# Editing a nanobody against a Rhodospirillales CBS domain protein

The starting design is a nanobody (VHH) that sits against a helix of its target, a CBS domain protein from Rhodospirillales. All structures and binding effects described here are computed, and none has been measured.

Target sequence: MRVAEIMTRDVHFLSPDASVQQAARLMAELDVGALPVGEAADLRGILTDRDVLIRVVAQGRDPATTPVAAVMSSDVLTCTGEEPVEAVLLRMESRQVRRVPVLEEGRVVGMLGARAILAVAGKAAADDGGPGGRGPLR

Starting nanobody: EVQLVESGGGLVQAGGSLRLSCVASGILVKDHVMAWYRQPPGNERDWVATIGPRRSVYADSVKGRFTVSRDNAKNTLYLQMNSLEPEDTATYYCWDTDLGIWGQGTLVTVSS

Predicted complex (target, then binder):
Amino acid sequence: MRVAEIMTRDVHFLSPDASVQQAARLMAELDVGALPVGEAADLRGILTDRDVLIRVVAQGRDPATTPVAAVMSSDVLTCTGEEPVEAVLLRMESRQVRRVPVLEEGRVVGMLGARAILAVAGKAAADDGGPGGRGPLR
Amino acid sequence: EVQLVESGGGLVQAGGSLRLSCVASGILVKDHVMAWYRQPPGNERDWVATIGPRRSVYADSVKGRFTVSRDNAKNTLYLQMNSLEPEDTATYYCWDTDLGIWGQGTLVTVSS
């Protein structure tokens, strides 16, 4: 199974200038733990709910006045639509990330979540007698 | 400088076994997500297997026949290939998925 078969194609981006509070509200509205920062042709970073907890809340920073760019990760793990989903999951586990942007010719064309990969693997394992969900995936 | 050097390729009869090695320098294989790919003659490079920190995953065409492993003391990645078929004929490459670095490849020829 390839990434393009299970990726989310409707990708929502954060502006680097958006507040962390706006970012957290969008994460809640979309029910996602991570959002890419920038735009499809110019991926600038990624912000996660854990980044908000550790880099904003734990540091006593005001989410309403802290820009996303100040706390985002600029070293973003990405993948392509042609990659095997199982291989990408291993990279996500190694980097301890739950969502990765999917690139095609330098453009973000989707998002891949660890939960979606494991759901497909769990269905296949149930047919063979035993799913084994593992690791932090949120 | 990071280098990956494959070895262990050769000619083997269908039904036979072969073990490929990939010796790494400049990285620790235990710290990286490593993979095996293969390129059949005249074709594109195909994914074979990937080994992560806690488990390994395989292409459907090789499941049950191939096993990827590593020896951290020797800083070496292995591919054990059993029940070889003529369709397994390819140049096999070791790949560091974190750095995007390939080895030079080792040719495996499976004769019927």

Residues are numbered sequentially along each chain, not by an antibody scheme. In the nanobody's CDR2, T50 rests on target A87 and L90, V57 on E86 and L90, and P53 on S94, while R55 lies against L90 and forms a salt bridge with E93. V33 in CDR1 meets target L90 and R91, and T97 in CDR3 also touches R91. Framework residue W47 covers target A87 and the nearby loop residue P84.

Each round alters the reference, meaning the best design so far, and is compared with it.

## Round 1: T50→N and V57→I

Nanobody T50, which touches target A87 and L90, becomes a more polar asparagine, and V57, against E86 and L90, gains a carbon. The modelled interaction gets weaker, and both changes are dropped.

The variant has no reliable placement on the target. Either an amide beside a nonpolar patch or extra bulk at 57 could be responsible.

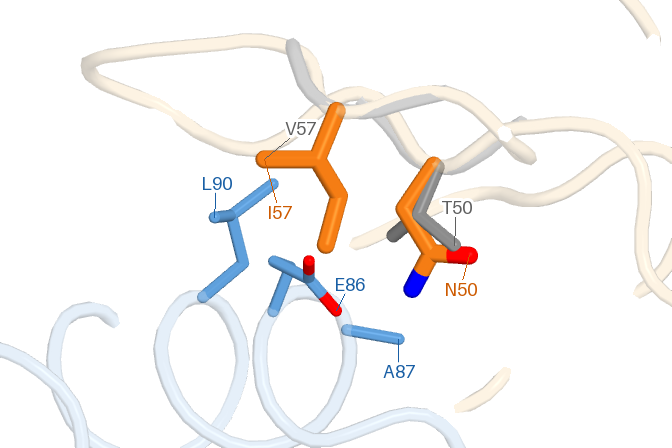
T50→N and V57→I overlaid on the reference pose near target E86, A87 and L90, with old side chains gray, new ones orange and target residues blue. Dashes in these pictures mark polar contacts in a single prediction; the description keeps to bonds found in a majority of the models.

## Round 2: V33→I

V33 in CDR1 lies against target L90 and R91, and isoleucine lengthens it while keeping it hydrophobic and branched. This is predicted to impair binding, so valine stays.

The model cannot settle on a binding position. Since the chemistry hardly differs, the likely problem is a space fitted closely to valine.

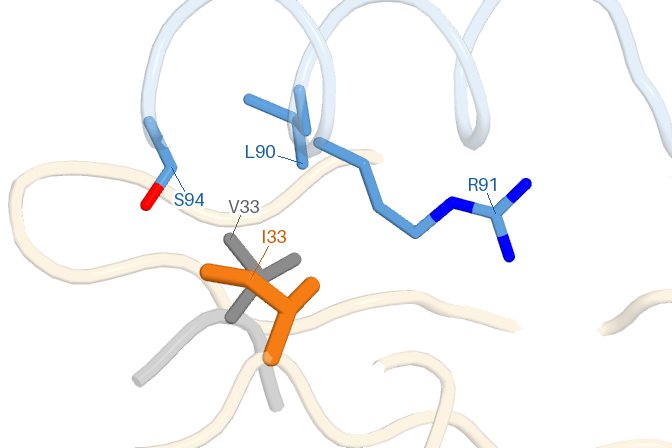
V33→I beside target L90, R91 and S94.

## Round 3: V57→A

Alanine trims the nanobody side chain that contacts target E86 and L90 down to a methyl group. The variant comes out behind in the prediction and is set aside.

Its docking is uncertain. Valine's branches probably cover L90 and the carbon stem of E86 in a way that alanine cannot.

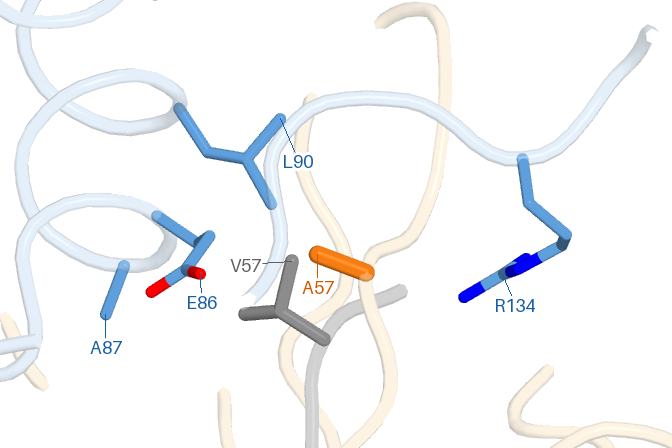
V57→A with target E86, A87, L90 and R134.

## Round 4: V33→D

This change puts a negative charge on the nanobody where valine meets target L90 and R91. By the model, the design is less likely to bind, and the reference stands.

No dependable pose emerges. Aspartate might in principle pair with R91, but shielding a charge from water beside a leucine is costly. Together with round 2, this suggests that position 33 needs both a small size and a nonpolar surface.

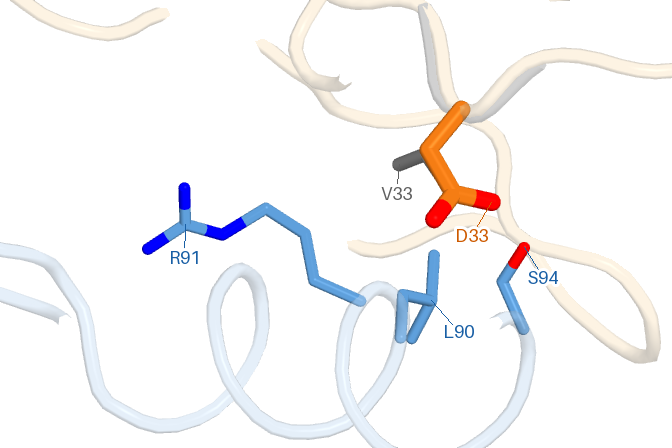
V33→D overlaid on the reference pose near target L90, R91 and S94.

## Round 5: T50→Y and P53→H

Aromatic rings replace two CDR2 residues: T50, on target A87 and L90, and P53, on S94. The pair is predicted to impair binding and is not kept.

The complex is too uncertain to assign new contacts. Tyrosine may crowd the helix from a position that threonine already fills, though histidine could contribute as well.

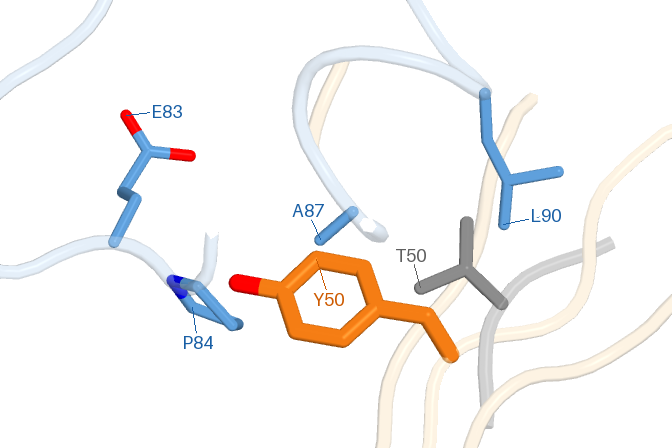
T50→Y, one of the two changes, with target E83, P84, A87 and L90.

## Round 6: G52→L and V57→N

Nanobody G52, which only grazes target L90, gains a leucine side chain, while V57, on E86 and L90, turns polar. The modelled interaction weakens, so neither change is carried forward.

The model finds no convincing arrangement. Losing nonpolar cover at 57 would fit round 3, but replacing glycine could also crowd or strain the loop.

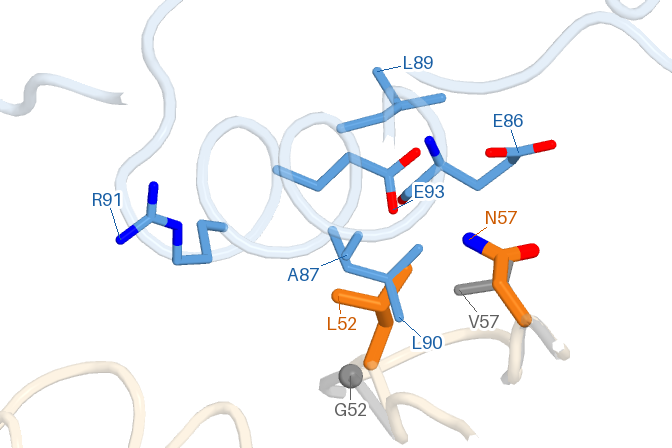
G52→L and V57→N overlaid on the reference pose, with target residues including E86, L90 and E93.

## Round 7: R55→G

Glycine removes the nanobody side chain that lies along target L90 and pairs with E93. This design falls behind in the prediction, and arginine is retained.

The variant lacks a well-defined pose. Arginine offers both a carbon chain for packing and a charged tip for the salt bridge, and losing these, perhaps along with a looser loop, plausibly explains the result.

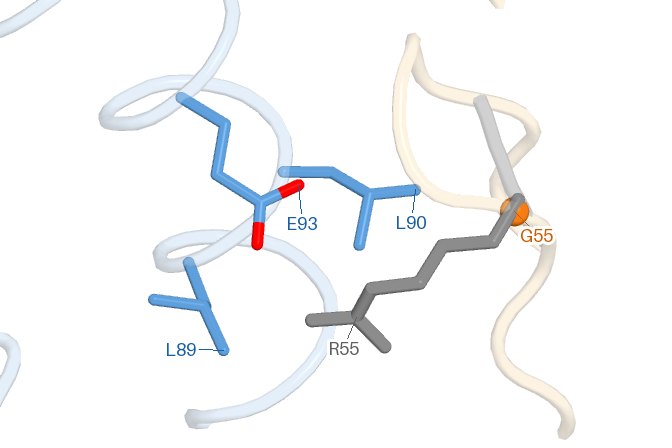
R55→G overlaid on the reference pose near target L89, L90 and E93.

## Round 8: P53→L

P53 in CDR2 touches target S94, and leucine exchanges its rigid ring for a longer, flexible side chain. The modelled interaction gets stronger, and P53→L enters the reference.

L53 still rests on S94, so the gain involves no new partner. Leucine may fit that surface more closely, or the loop may settle better without proline's backbone constraint.

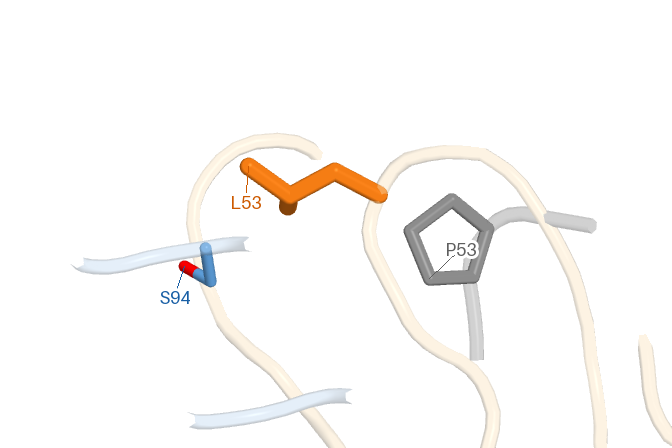
P53→L next to target S94.

## Round 9: V29→L

V29 in CDR1, which has no lasting contact with the target, becomes the slightly larger leucine. Predicted binding is essentially unchanged, and the reference keeps valine.

L29 makes no consistent contact either, as might be expected for a conservative change away from the interface.

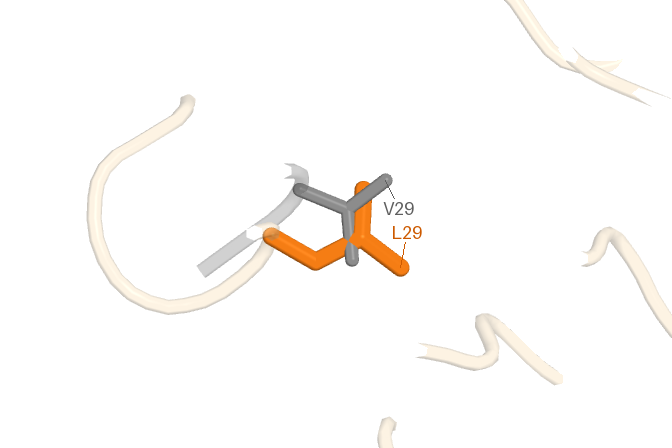
V29→L, with no target residue close enough to be drawn.

## Round 10: G52→V and R55→K

Valine replaces nanobody G52, at the edge of target L90, and lysine replaces R55, the partner of L90 and E93. The model makes this variant far less likely to bind, and it is discarded.

There is no trustworthy pose to inspect. Lysine keeps the charge but is shorter and lacks arginine's flat hydrogen-bonding tip, while valine may not fit where glycine does. Their effects cannot be separated.

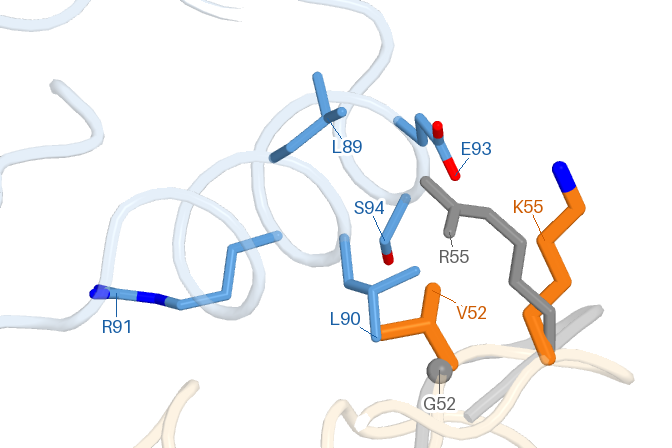
G52→V and R55→K overlaid on the reference pose, with target residues including L90, E93 and S94.

## Round 11: L53→Y

The nanobody leucine resting on target S94 becomes tyrosine. The modelled interaction gets much weaker, so L53 remains.

The nanobody no longer docks in a well-defined way. Leucine's advantage over proline therefore seems to be more than added size: a long, rigid aromatic group may overfill a spot that suits an aliphatic one.

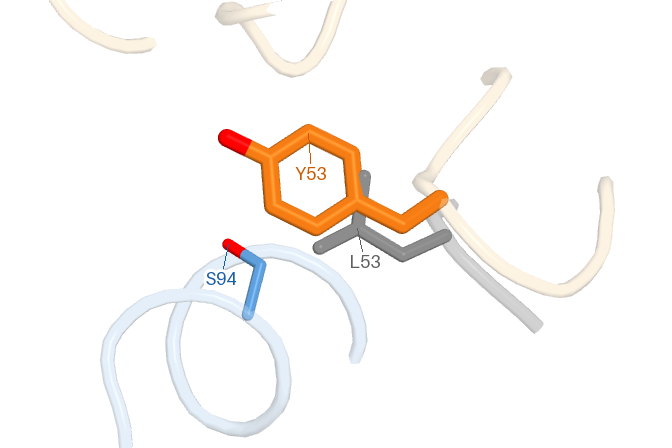
L53→Y next to target S94.

## Round 12: T97→Y

Tyrosine now replaces T97, the CDR3 residue touching target R91. The change is predicted to improve binding and joins L53 in the reference.

Y97 keeps R91 as its partner. An aromatic face can cover more of an arginine than threonine can, and may add a cation–π attraction, although that geometry is only an inference.

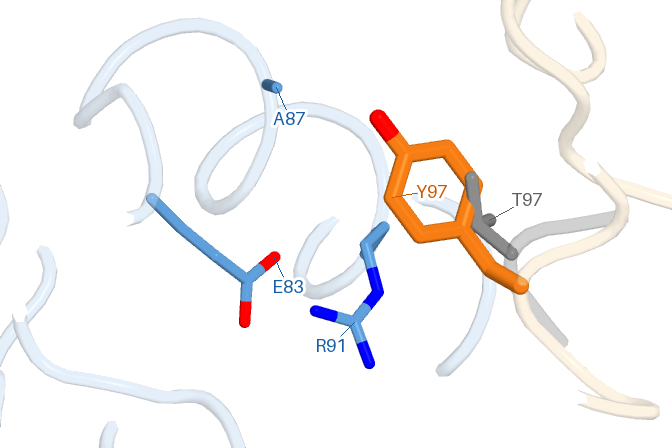
T97→Y with target E83, A87 and R91.

## Round 13: D98→E and L99→K

In CDR3, D98, which brushes target R95, lengthens to glutamate, and L99, with no regular target contact, becomes lysine. The pair comes out ahead in the prediction, and both changes are carried forward.

Neither E98 nor K99 touches the target consistently, so contacts do not explain the gain. An indirect effect on the loop is possible, and neither change can be credited alone.

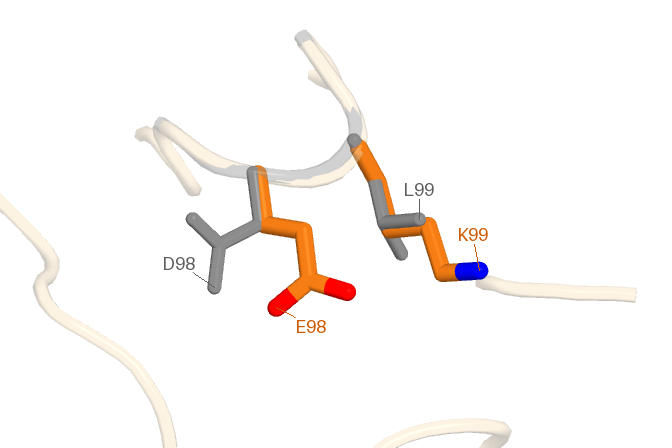
D98→E and L99→K, with the previous nanobody overlaid on the new pose and no target residue close enough to be drawn.

## Round 14: S56→T

S56 in CDR2 makes only glancing contact with target L90, and threonine adds a methyl group to it. By the model, binding becomes less likely, so serine stays.

T56 touches L90 just as lightly, leaving the loss unexplained by contacts. Branching close to the backbone might disturb the loop that holds R55 and V57.

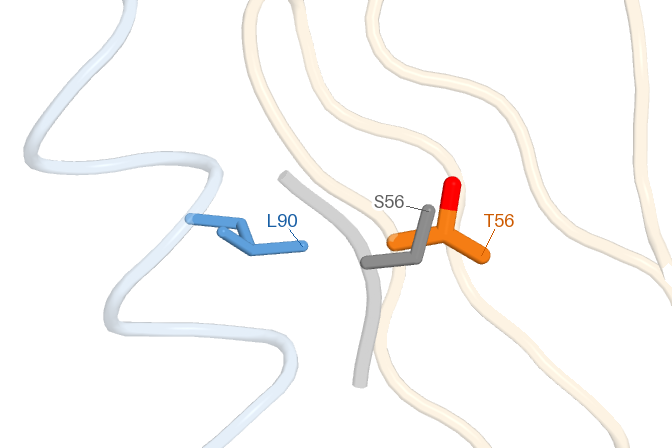
S56→T near target L90.

## Round 15: T50→R and Y97→R

Arginines replace nanobody T50, on target A87 and L90, and Y97, on R91. The variant falls far behind in the prediction and is not adopted.

Its placement is unreliable. R50 would bring a long, charged side chain to a nonpolar patch, and R97 would trade the aromatic ring for a like charge beside R91. Either or both could account for the loss.

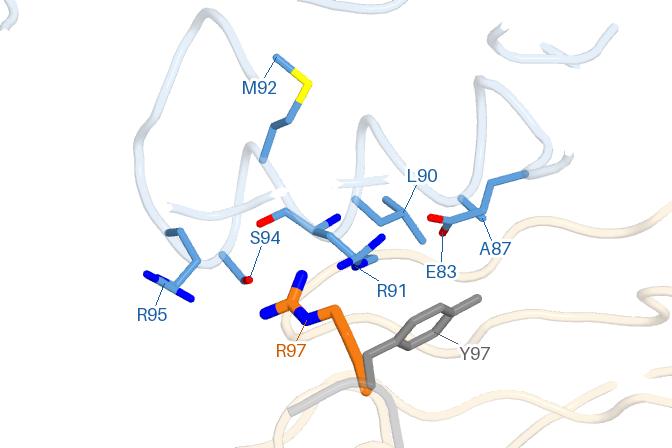
Y97→R, one of the two changes, overlaid on the reference pose with target residues including A87, R91 and R95.

## The resulting design

The best design is the reference from round 13, carrying P53→L, T97→Y, D98→E and L99→K.

Final nanobody: EVQLVESGGGLVQAGGSLRLSCVASGILVKDHVMAWYRQPPGNERDWVATIGLRRSVYADSVKGRFTVSRDNAKNTLYLQMNSLEPEDTATYYCWDYEKGIWGQGTLVTVSS

Its modelled interaction is much stronger than that of the starting design, though confidence in the interface is only moderate. It occupies the same site, with V33 now resting mainly on target R91.

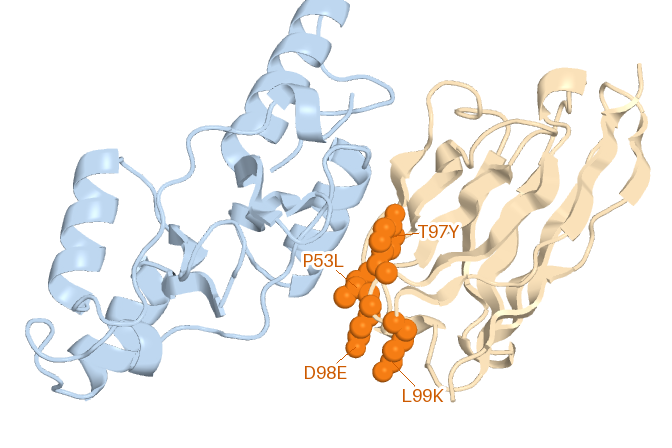
The final complex, with the target pale blue, the nanobody pale orange and side chains that differ from the start as orange spheres.

## What this target wants from a binder

The predictions favor close, largely nonpolar packing along the target helix from E86 to S94, centered on L90. On the nanobody, that means compact valines at 33 and 57, with T50 over target A87 and L90. W47 covers target P84 and A87, although its importance is untested. The charged residues of the helix appear best served by R55 pairing with target E93 and an aromatic Y97 against target R91. Opposite target S94, leucine at 53 is preferred to proline or tyrosine.

The predictions disfavor isoleucine or aspartate at 33, alanine at 57, loss of the arginine at 55 and threonine at 56. Keeping T50 and G52 is prudent, since every variant altering them is predicted to bind less well, but each of those also carries a second change. E98 and K99 are favored as a pair, for reasons the contacts do not reveal.